Researcher: How does a small helical binder grip a surface where acidic and basic side chains sit among hydrophobic ones? The target is an Fe-S metabolism associated domain protein from Planctomycetota, possibly a single domain of it.

Target sequence: MKKVRGCGRLKLGELLEEFDGLDPEESLQTLIEMSQDLPELSPERAAEREDTRRLVKECQTPVYLWVDVVDGHAQLEAYVTERSPTVRGYVSMLVEGLSGVPATDVASVPEDLLGQLGLAETLGMTRRRGFTGLMRRIKREVAEQVAG

Starting minibinder, 66 residues: NEEEEEEEEEEELRRFTREDLLQDLFDYLESKIQNGELNEEEAAERAERWLEMIERILERLFSRNQ

Predicted complex (target, then binder):
């Protein structure tokens, strides 16, 4: 099934609900399928892809992240290698679930979402640390732009 | 030729993706053994199931073209 085929914008909470009741295999499959839905970078961001300031150093897998706040709403873009579908799927979920939402909603998101996804049974501590760091960075960048 | 290069790149990507998924599985199993939630025999049984799951995932990722 192609994810996000003309669907309206999904909020992070609705994406998390897709994991309700899934066993660990189903949860992992769902996350990996979301990797196919990560939007391509806009031309502006694609030109910046080699800028190491966009690299999320907390992730062992290279994740490049752009966070903007426009009219009080978050806008996210990211690039992740196709070689890491679990990371790419998680990033895709955050980009879709957080883009277009109020900055205050981003501030309230827990830094560790793996328990809510049912993935604590599936992914080890390396992935958990990286995903926590990624969410923490998103929350920090959104907060900084609201304050500035 | 371009067709041959694209097939080689897809095979390389499939191999890297498999390695990435295997690392996730082994990291998970190591954690469960360290926590006492699984013994080695239980982990081996879980690993066999997950290896089959990984192959199913790879088939979906690399055989779908929509």
């Amino acid at each position: 099934m192609k994810k996000v085929r003309g669907c309206g914008r999904l909020k992070l909470g609705e994406l998390l609900e897709e994991f309700d009741g899934l066993d660990p295999e189903e949860s992992l499959q769902t996350l990996i399928e979301m990797s196919q839905d990560l939007p391509e970078l806009s031309p502006e961001r694609a030109a910046e892809r080699e800028d190491t300031r966009r690299l999320v150093k907390e992730c062992q897998t290279p994740v490049y992240l752009w966070v903007d706040v426009v009219d009080g709403h978050a806008q996210l873009e990211a690039y992740v290698t196709e070689r890491s579908p679990t990371v790419r799927g998680y990033v895709s979920m955050l980009v879709e679930g957080l883009s277009g939402v109020p900055a205050t909603d981003v501030a309230s998101v827990p830094e560790d979402l793996l328990g809510q996804l049912g993935l604590a049974e599936t992914l080890g501590m390396t992935r958990r640390r990286g995903f926590t760091g990624l969410m923490r960075r998103i929350k920090r960048e959104v907060a900084e732009q609201v304050a500035g | 030729n371009e067709e041959e290069e694209e097939e080689e790149e897809e095979e390389e990507l499939r191999r890297f993706t498999r390695e990435d998924l295997l690392q996730d599985l082994f990291d998970y199993l190591e954690s469960k053994i360290q926590n006492g939630e699984l013994n080695e025999e239980e982990a081996a049984e879980r690993a066999e199931r997950w290896l089959e799951m990984i192959e199913r995932i790879l088939e979906r990722l690399f055989s779908r073209n929509q």

Modeller: It has to pair charges while covering the nonpolar surface between them, here using two helices. Every structure and effect I describe comes from comparing computed models, not from measurement.

Researcher: The first trial makes the binder substitutions D24->N and R56->P. Harmful or helpful?

Modeller: Harmful, the predictions say. D24, in helix 1, hydrogen-bonds to target T86 and forms a salt bridge with target R127, while R56, in helix 2, pairs with target E25. The variant has no reliable placement. Both charges vanish and proline can distort a helix, so either substitution could be responsible.

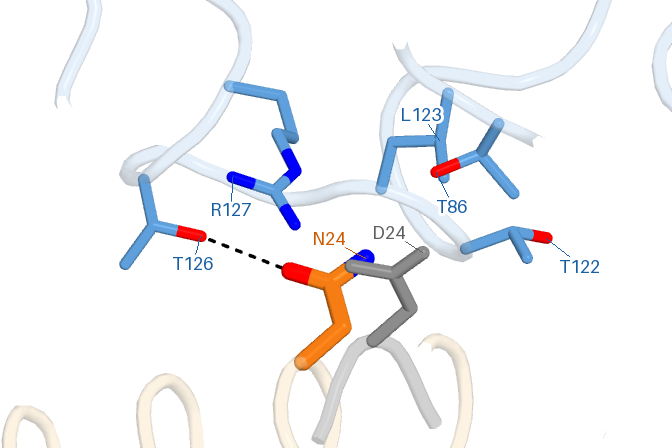
D24->N near target T86 and R127, with the old side chain gray, the new one orange and target residues blue. Dashes in these pictures mark polar contacts in a single prediction; the description keeps to bonds found in a majority of the models.

Researcher: Are L21->N and I57->F likely to harm binding?

Modeller: Yes, likely harmful. In the starting design, L21 rests against target I32 and I57 against target Q29. Asparagine makes one contact polar and phenylalanine enlarges the other, but with no dependable pose I can't separate their effects.

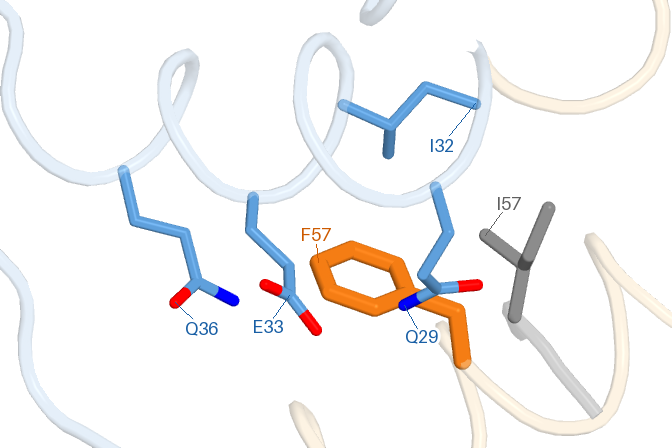
I57->F, overlaid on the earlier pose, near target Q29 and I32.

Researcher: Would E12->D with R64->E bind better or worse than the starting design?

Modeller: About the same, by prediction. Neither position 12 in helix 1 nor loop position 64 holds a steady target contact before or after, which may explain why even a charge reversal is tolerated.

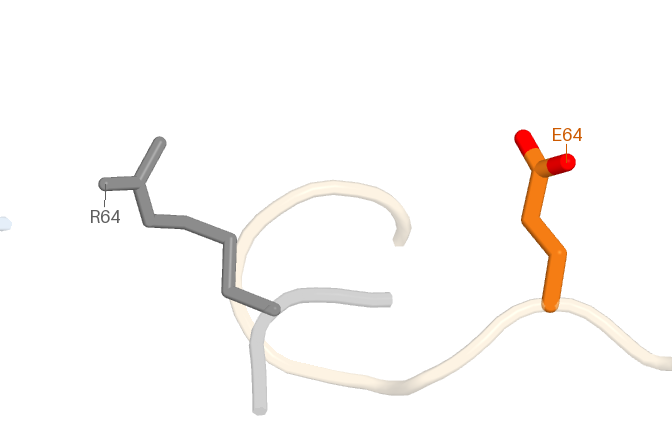
R64->E, with the old binder overlaid on the new pose and no target residue close enough to draw.

Researcher: Would the binder do better or worse after M53->L?

Modeller: Better, in the model, so this becomes the current lead. Both side chains lie against target E25 from helix 2. Elsewhere, binder D20 gains a hydrogen bond to target S84 and binder D27 meets target G124 and T126, although some contacts go, including the R56 salt bridge. The less flexible leucine may seat the helices differently.

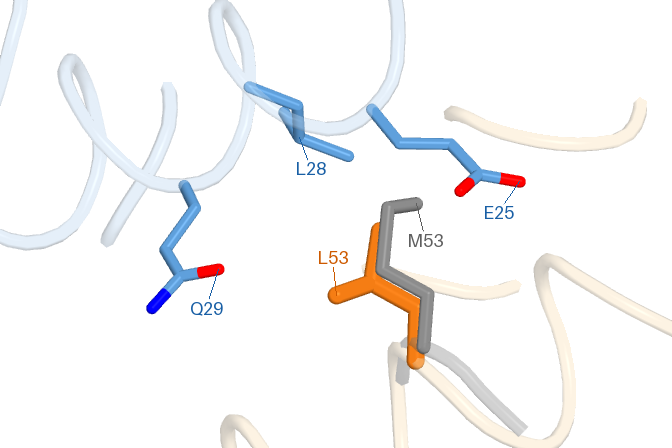
M53->L beside target E25, L28 and Q29.

Researcher: With D24->E, does the binder become less sticky?

Modeller: Yes, it is predicted to be less sticky. The aspartate reaches target T86 and R127, whereas the glutamate variant finds no convincing pose. The charge is unchanged, so I infer that the extra methylene fits poorly here.

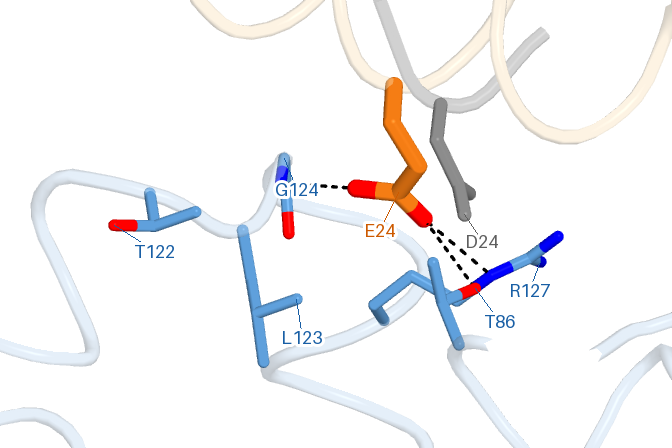
D24->E near target T86 and R127.

Researcher: Could D20->E with L21->H weaken the interaction?

Modeller: Yes, the expected weakening is large, and the pose becomes uncertain. D20 in helix 1 bonds to target S84 and R127, while L21 only grazes target I32, P85 and T86. A longer acid could misalign those bonds, or histidine could suit the neighbouring surface badly.

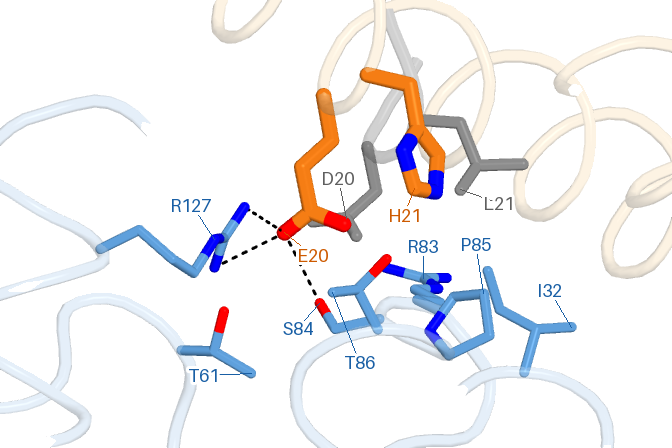
D20->E and L21->H near target I32, S84, P85 and R127.

Researcher: Is E12->P harmful or helpful?

Modeller: Apparently harmful to predicted binding. E12 has no steady target contact to lose, yet the variant can't be placed with confidence. Proline lacks a backbone amide hydrogen and probably disturbs helix 1.

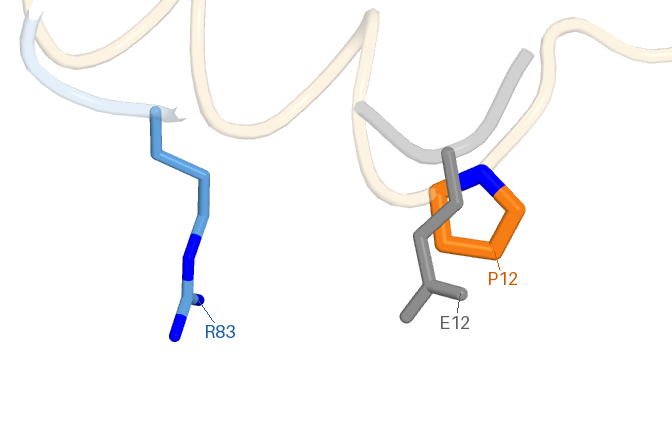
E12->P near target R83.

Researcher: Are S31->G and R60->Q likely to be harmful?

Modeller: No, likely neutral, so the current lead stays. Glycine gives up the serine's faint contact with target G124 and M125. On helix 2, position 60 trades a salt bridge with target E33 for a hydrogen bond to target Q29, which may compensate.

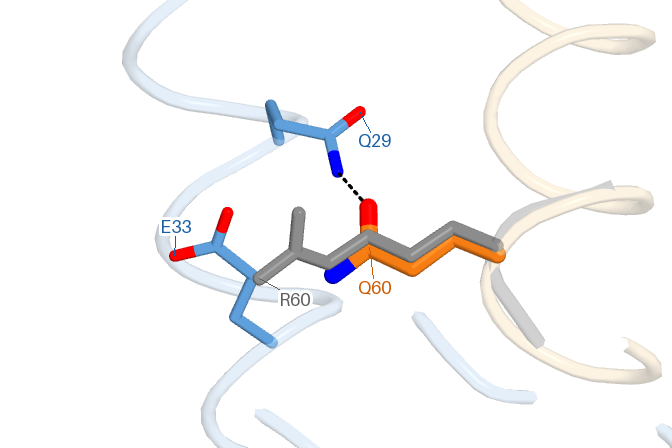
R60->Q beside target Q29 and E33.

Researcher: Would E12->D with Y28->F bind better or worse than the current lead?

Modeller: Better, by prediction, and both carry forward. Position 12 still has no steady partner. In helix 1, F28 loses the tyrosine's hydrogen bond to the target E121 backbone but keeps the ring against target E121, T122 and L123. The hydroxyl seems dispensable. E12->D was part of a neutral pair earlier, which points toward Y28->F without isolating it.

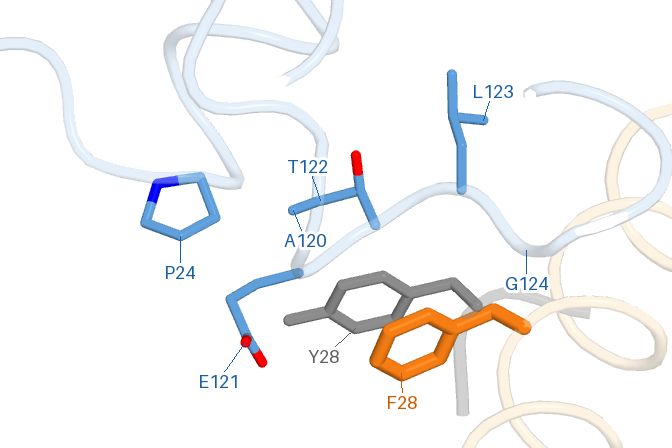
Y28->F against target E121, T122 and L123.

Researcher: Would binding be better or worse after D24->E with R64->P?

Modeller: Far worse, as modelled. No trustworthy pose replaces the contacts of D24 with target T86, L123 and R127. Glutamate was already unfavorable alone, and the loop proline may add to that, although R64 had no steady partner.

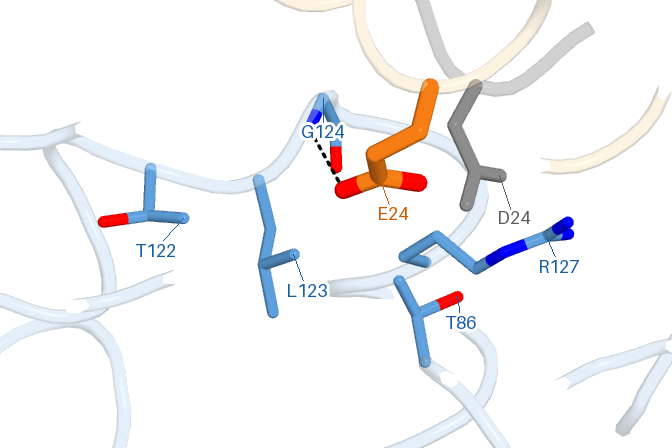
D24->E near target T86, L123 and R127.

Researcher: Do T17->A and S31->E make the binder less sticky?

Modeller: No, it is predicted to be stickier, and both join the current lead. In helix 1, alanine keeps the threonine's contact with target P85. E31 retains the hydrogen bond that S31 now makes to the target M125 backbone and adds a salt bridge with target R128. That pairing plausibly helps, even as binder D24 loses its bond to target T86, but neither substitution is tried alone.

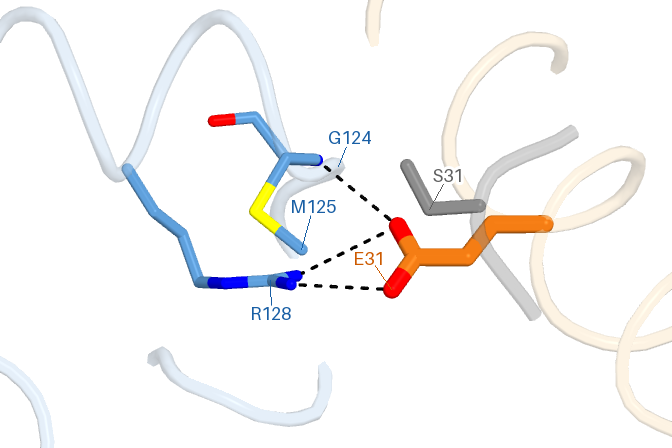
S31->E near target G124, M125 and R128.

Researcher: Could D12->E with A17->I weaken the interaction?

Modeller: Unlikely; the model has them strengthening it, and both are kept. Isoleucine covers target R83 as well as P85, and the restored E12 just brushes target R83. Extra nonpolar contact along the arginine's stem is a plausible contributor.

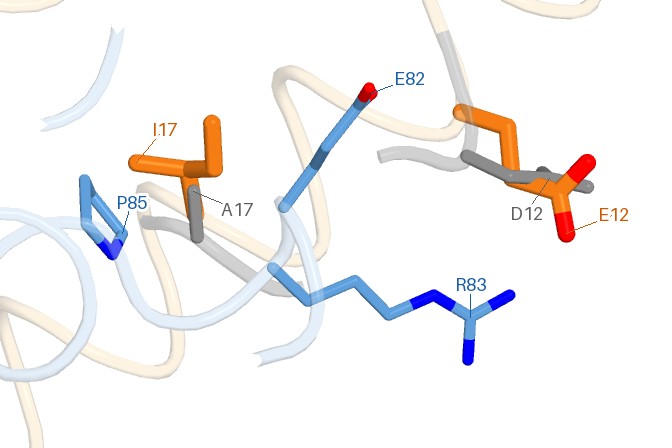
A17->I and D12->E near target E82, R83 and P85.

Researcher: Is L13->Q with L61->Y harmful or helpful?

Modeller: Neither, in the prediction. L13 in helix 1 lies on target E82 and R83, while glutamine only skims E82. In helix 2, Y61 keeps the leucine's packing on target I32 and Q36 and reaches target P85, but loses a backbone hydrogen bond to that glutamine. Gains and losses may cancel.

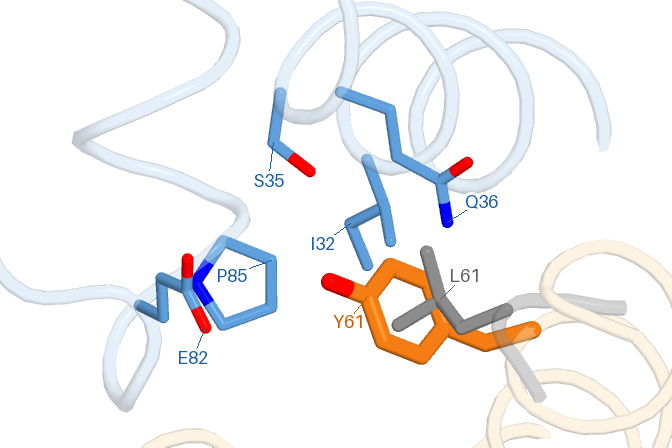
L61->Y near target I32, Q36 and P85.

Researcher: Are I57->W and L61->S likely to harm binding?

Modeller: Yes, likely harmful. Tryptophan keeps target I32 but exchanges target Q29 for P85. Serine hydrogen-bonds to target Q36 but gives up the leucine's packing on it and on target I32. Binder R56 also loses its salt bridge. Lost hydrophobic cover or the bulky ring could be the cause.

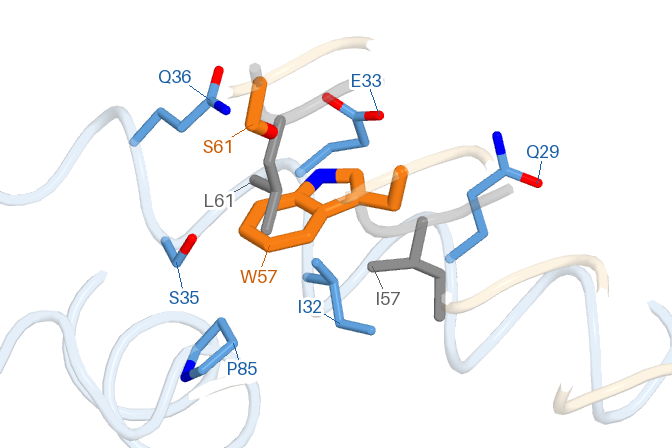
I57->W and L61->S near target Q29, I32, Q36 and P85.

Researcher: Would A47->H bind better or worse than the current lead?

Modeller: Neither; the computed binding is about the same. This helix 2 position has no steady target contact with either side chain.

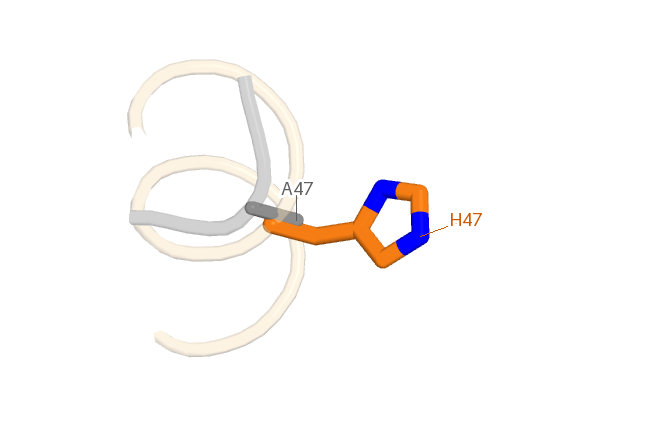
A47->H, with no target residue close enough to draw.

Researcher: Would the binder fare better or worse after I17->R and E31->D?

Modeller: It should be similar, so neither is kept. R17 preserves the packing on target R83 and P85 and adds a salt bridge and hydrogen bond with target E82. The shorter D31 still bonds to the target M125 backbone but no longer pairs with target R128. One salt bridge may offset the other.

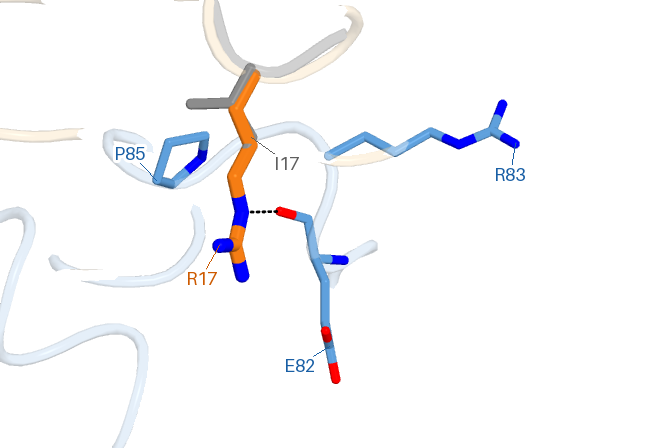
I17->R near target E82, R83 and P85.

Researcher: With L13->K and D20->L, does the binder become less sticky?

Modeller: Yes, far less in the prediction, with no reliable pose. Leucine cannot reproduce the bonds from D20 to target S84 and R127, and lysine brings positive charge where L13 lay against target E82 and R83. I suspect the missing aspartate, though it is never replaced alone.

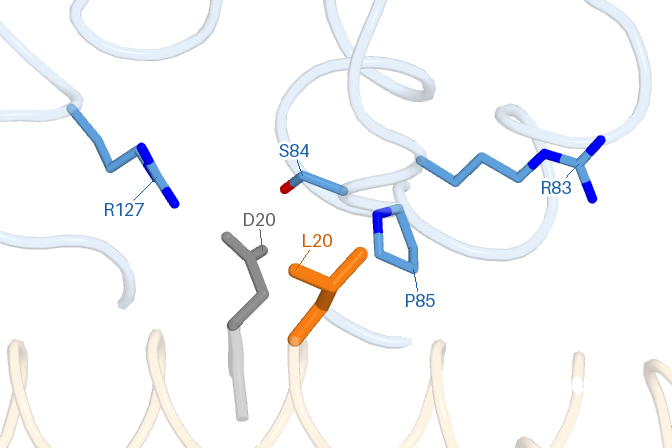
D20->L near target S84 and R127.

Researcher: Could W50->R weaken the interaction?

Modeller: Unlikely; it is expected to strengthen it, and it enters the current lead. The helix 2 tryptophan rests on target L28 and T122, whereas arginine hydrogen-bonds to the backbone of that threonine. Binder D24 and D27 gain contacts at target G124, while D24 loses its salt bridge and E31 its backbone bond. A long hydrogen-bond donor may suit this loop edge better than a ring.

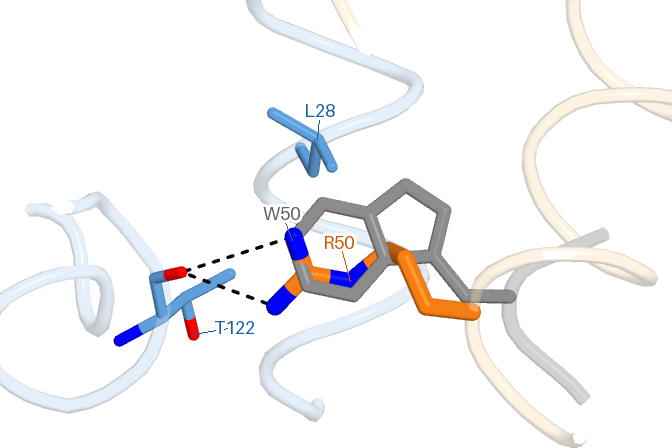
W50->R beside target L28 and T122.

Researcher: Is F16->D harmful or helpful?

Modeller: Neither, by prediction, so F16 stays. Both side chains touch target R83 from helix 1, and aspartate adds a salt bridge. The charge pair may simply make up for the lost ring.

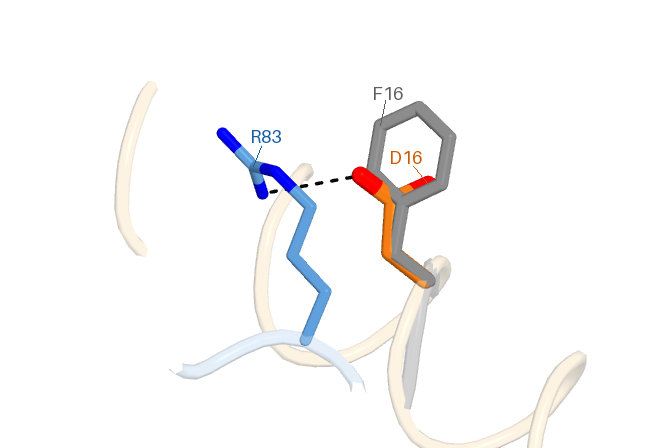
F16->D beside target R83.

Researcher: Which design comes out best overall?

Modeller: The one carrying T17->I, Y28->F, S31->E, W50->R and M53->L. Its modelled interface is confident, and its predicted binding is far better than that of the starting design.

Final sequence: NEEEEEEEEEEELRRFIREDLLQDLFDFLEEKIQNGELNEEEAAERAERRLELIERILERLFSRNQ

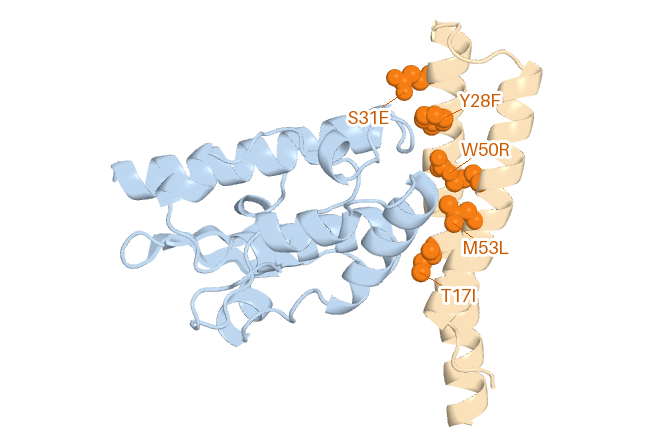
The final complex, with the target pale blue, the binder pale orange and side chains that differ from the start as orange spheres.

Researcher: So what does this target want from a binder?

Modeller: The predictions favor acids along helix 1, facing the target stretch from G124 to R128. Binder D20 pairs with target R127 and bonds to target S84, binder D24 and D27 bond to the target backbone, and binder E31 reaches target R128. Short aspartate is favored at 24 and, less certainly, at 20.

They also favor nonpolar cover: binder I17 on target R83 and P85, binder F28 on target E121 to L123, and binder L21, I57 and L61 around target I32. On helix 2, leucine is preferred to methionine at 53, and arginine to tryptophan at 50. Binder K32, R56 and R60 pair with target E121, E25 and E33, although 60 tolerates glutamine, and 16 and 47 accept the changes tried.

The models argue against helix prolines and a longer acid at 24. From paired substitutions only, they also discourage replacing D20, making 21 polar, enlarging 57 or shrinking 61. An added salt bridge does not by itself guarantee a predicted gain.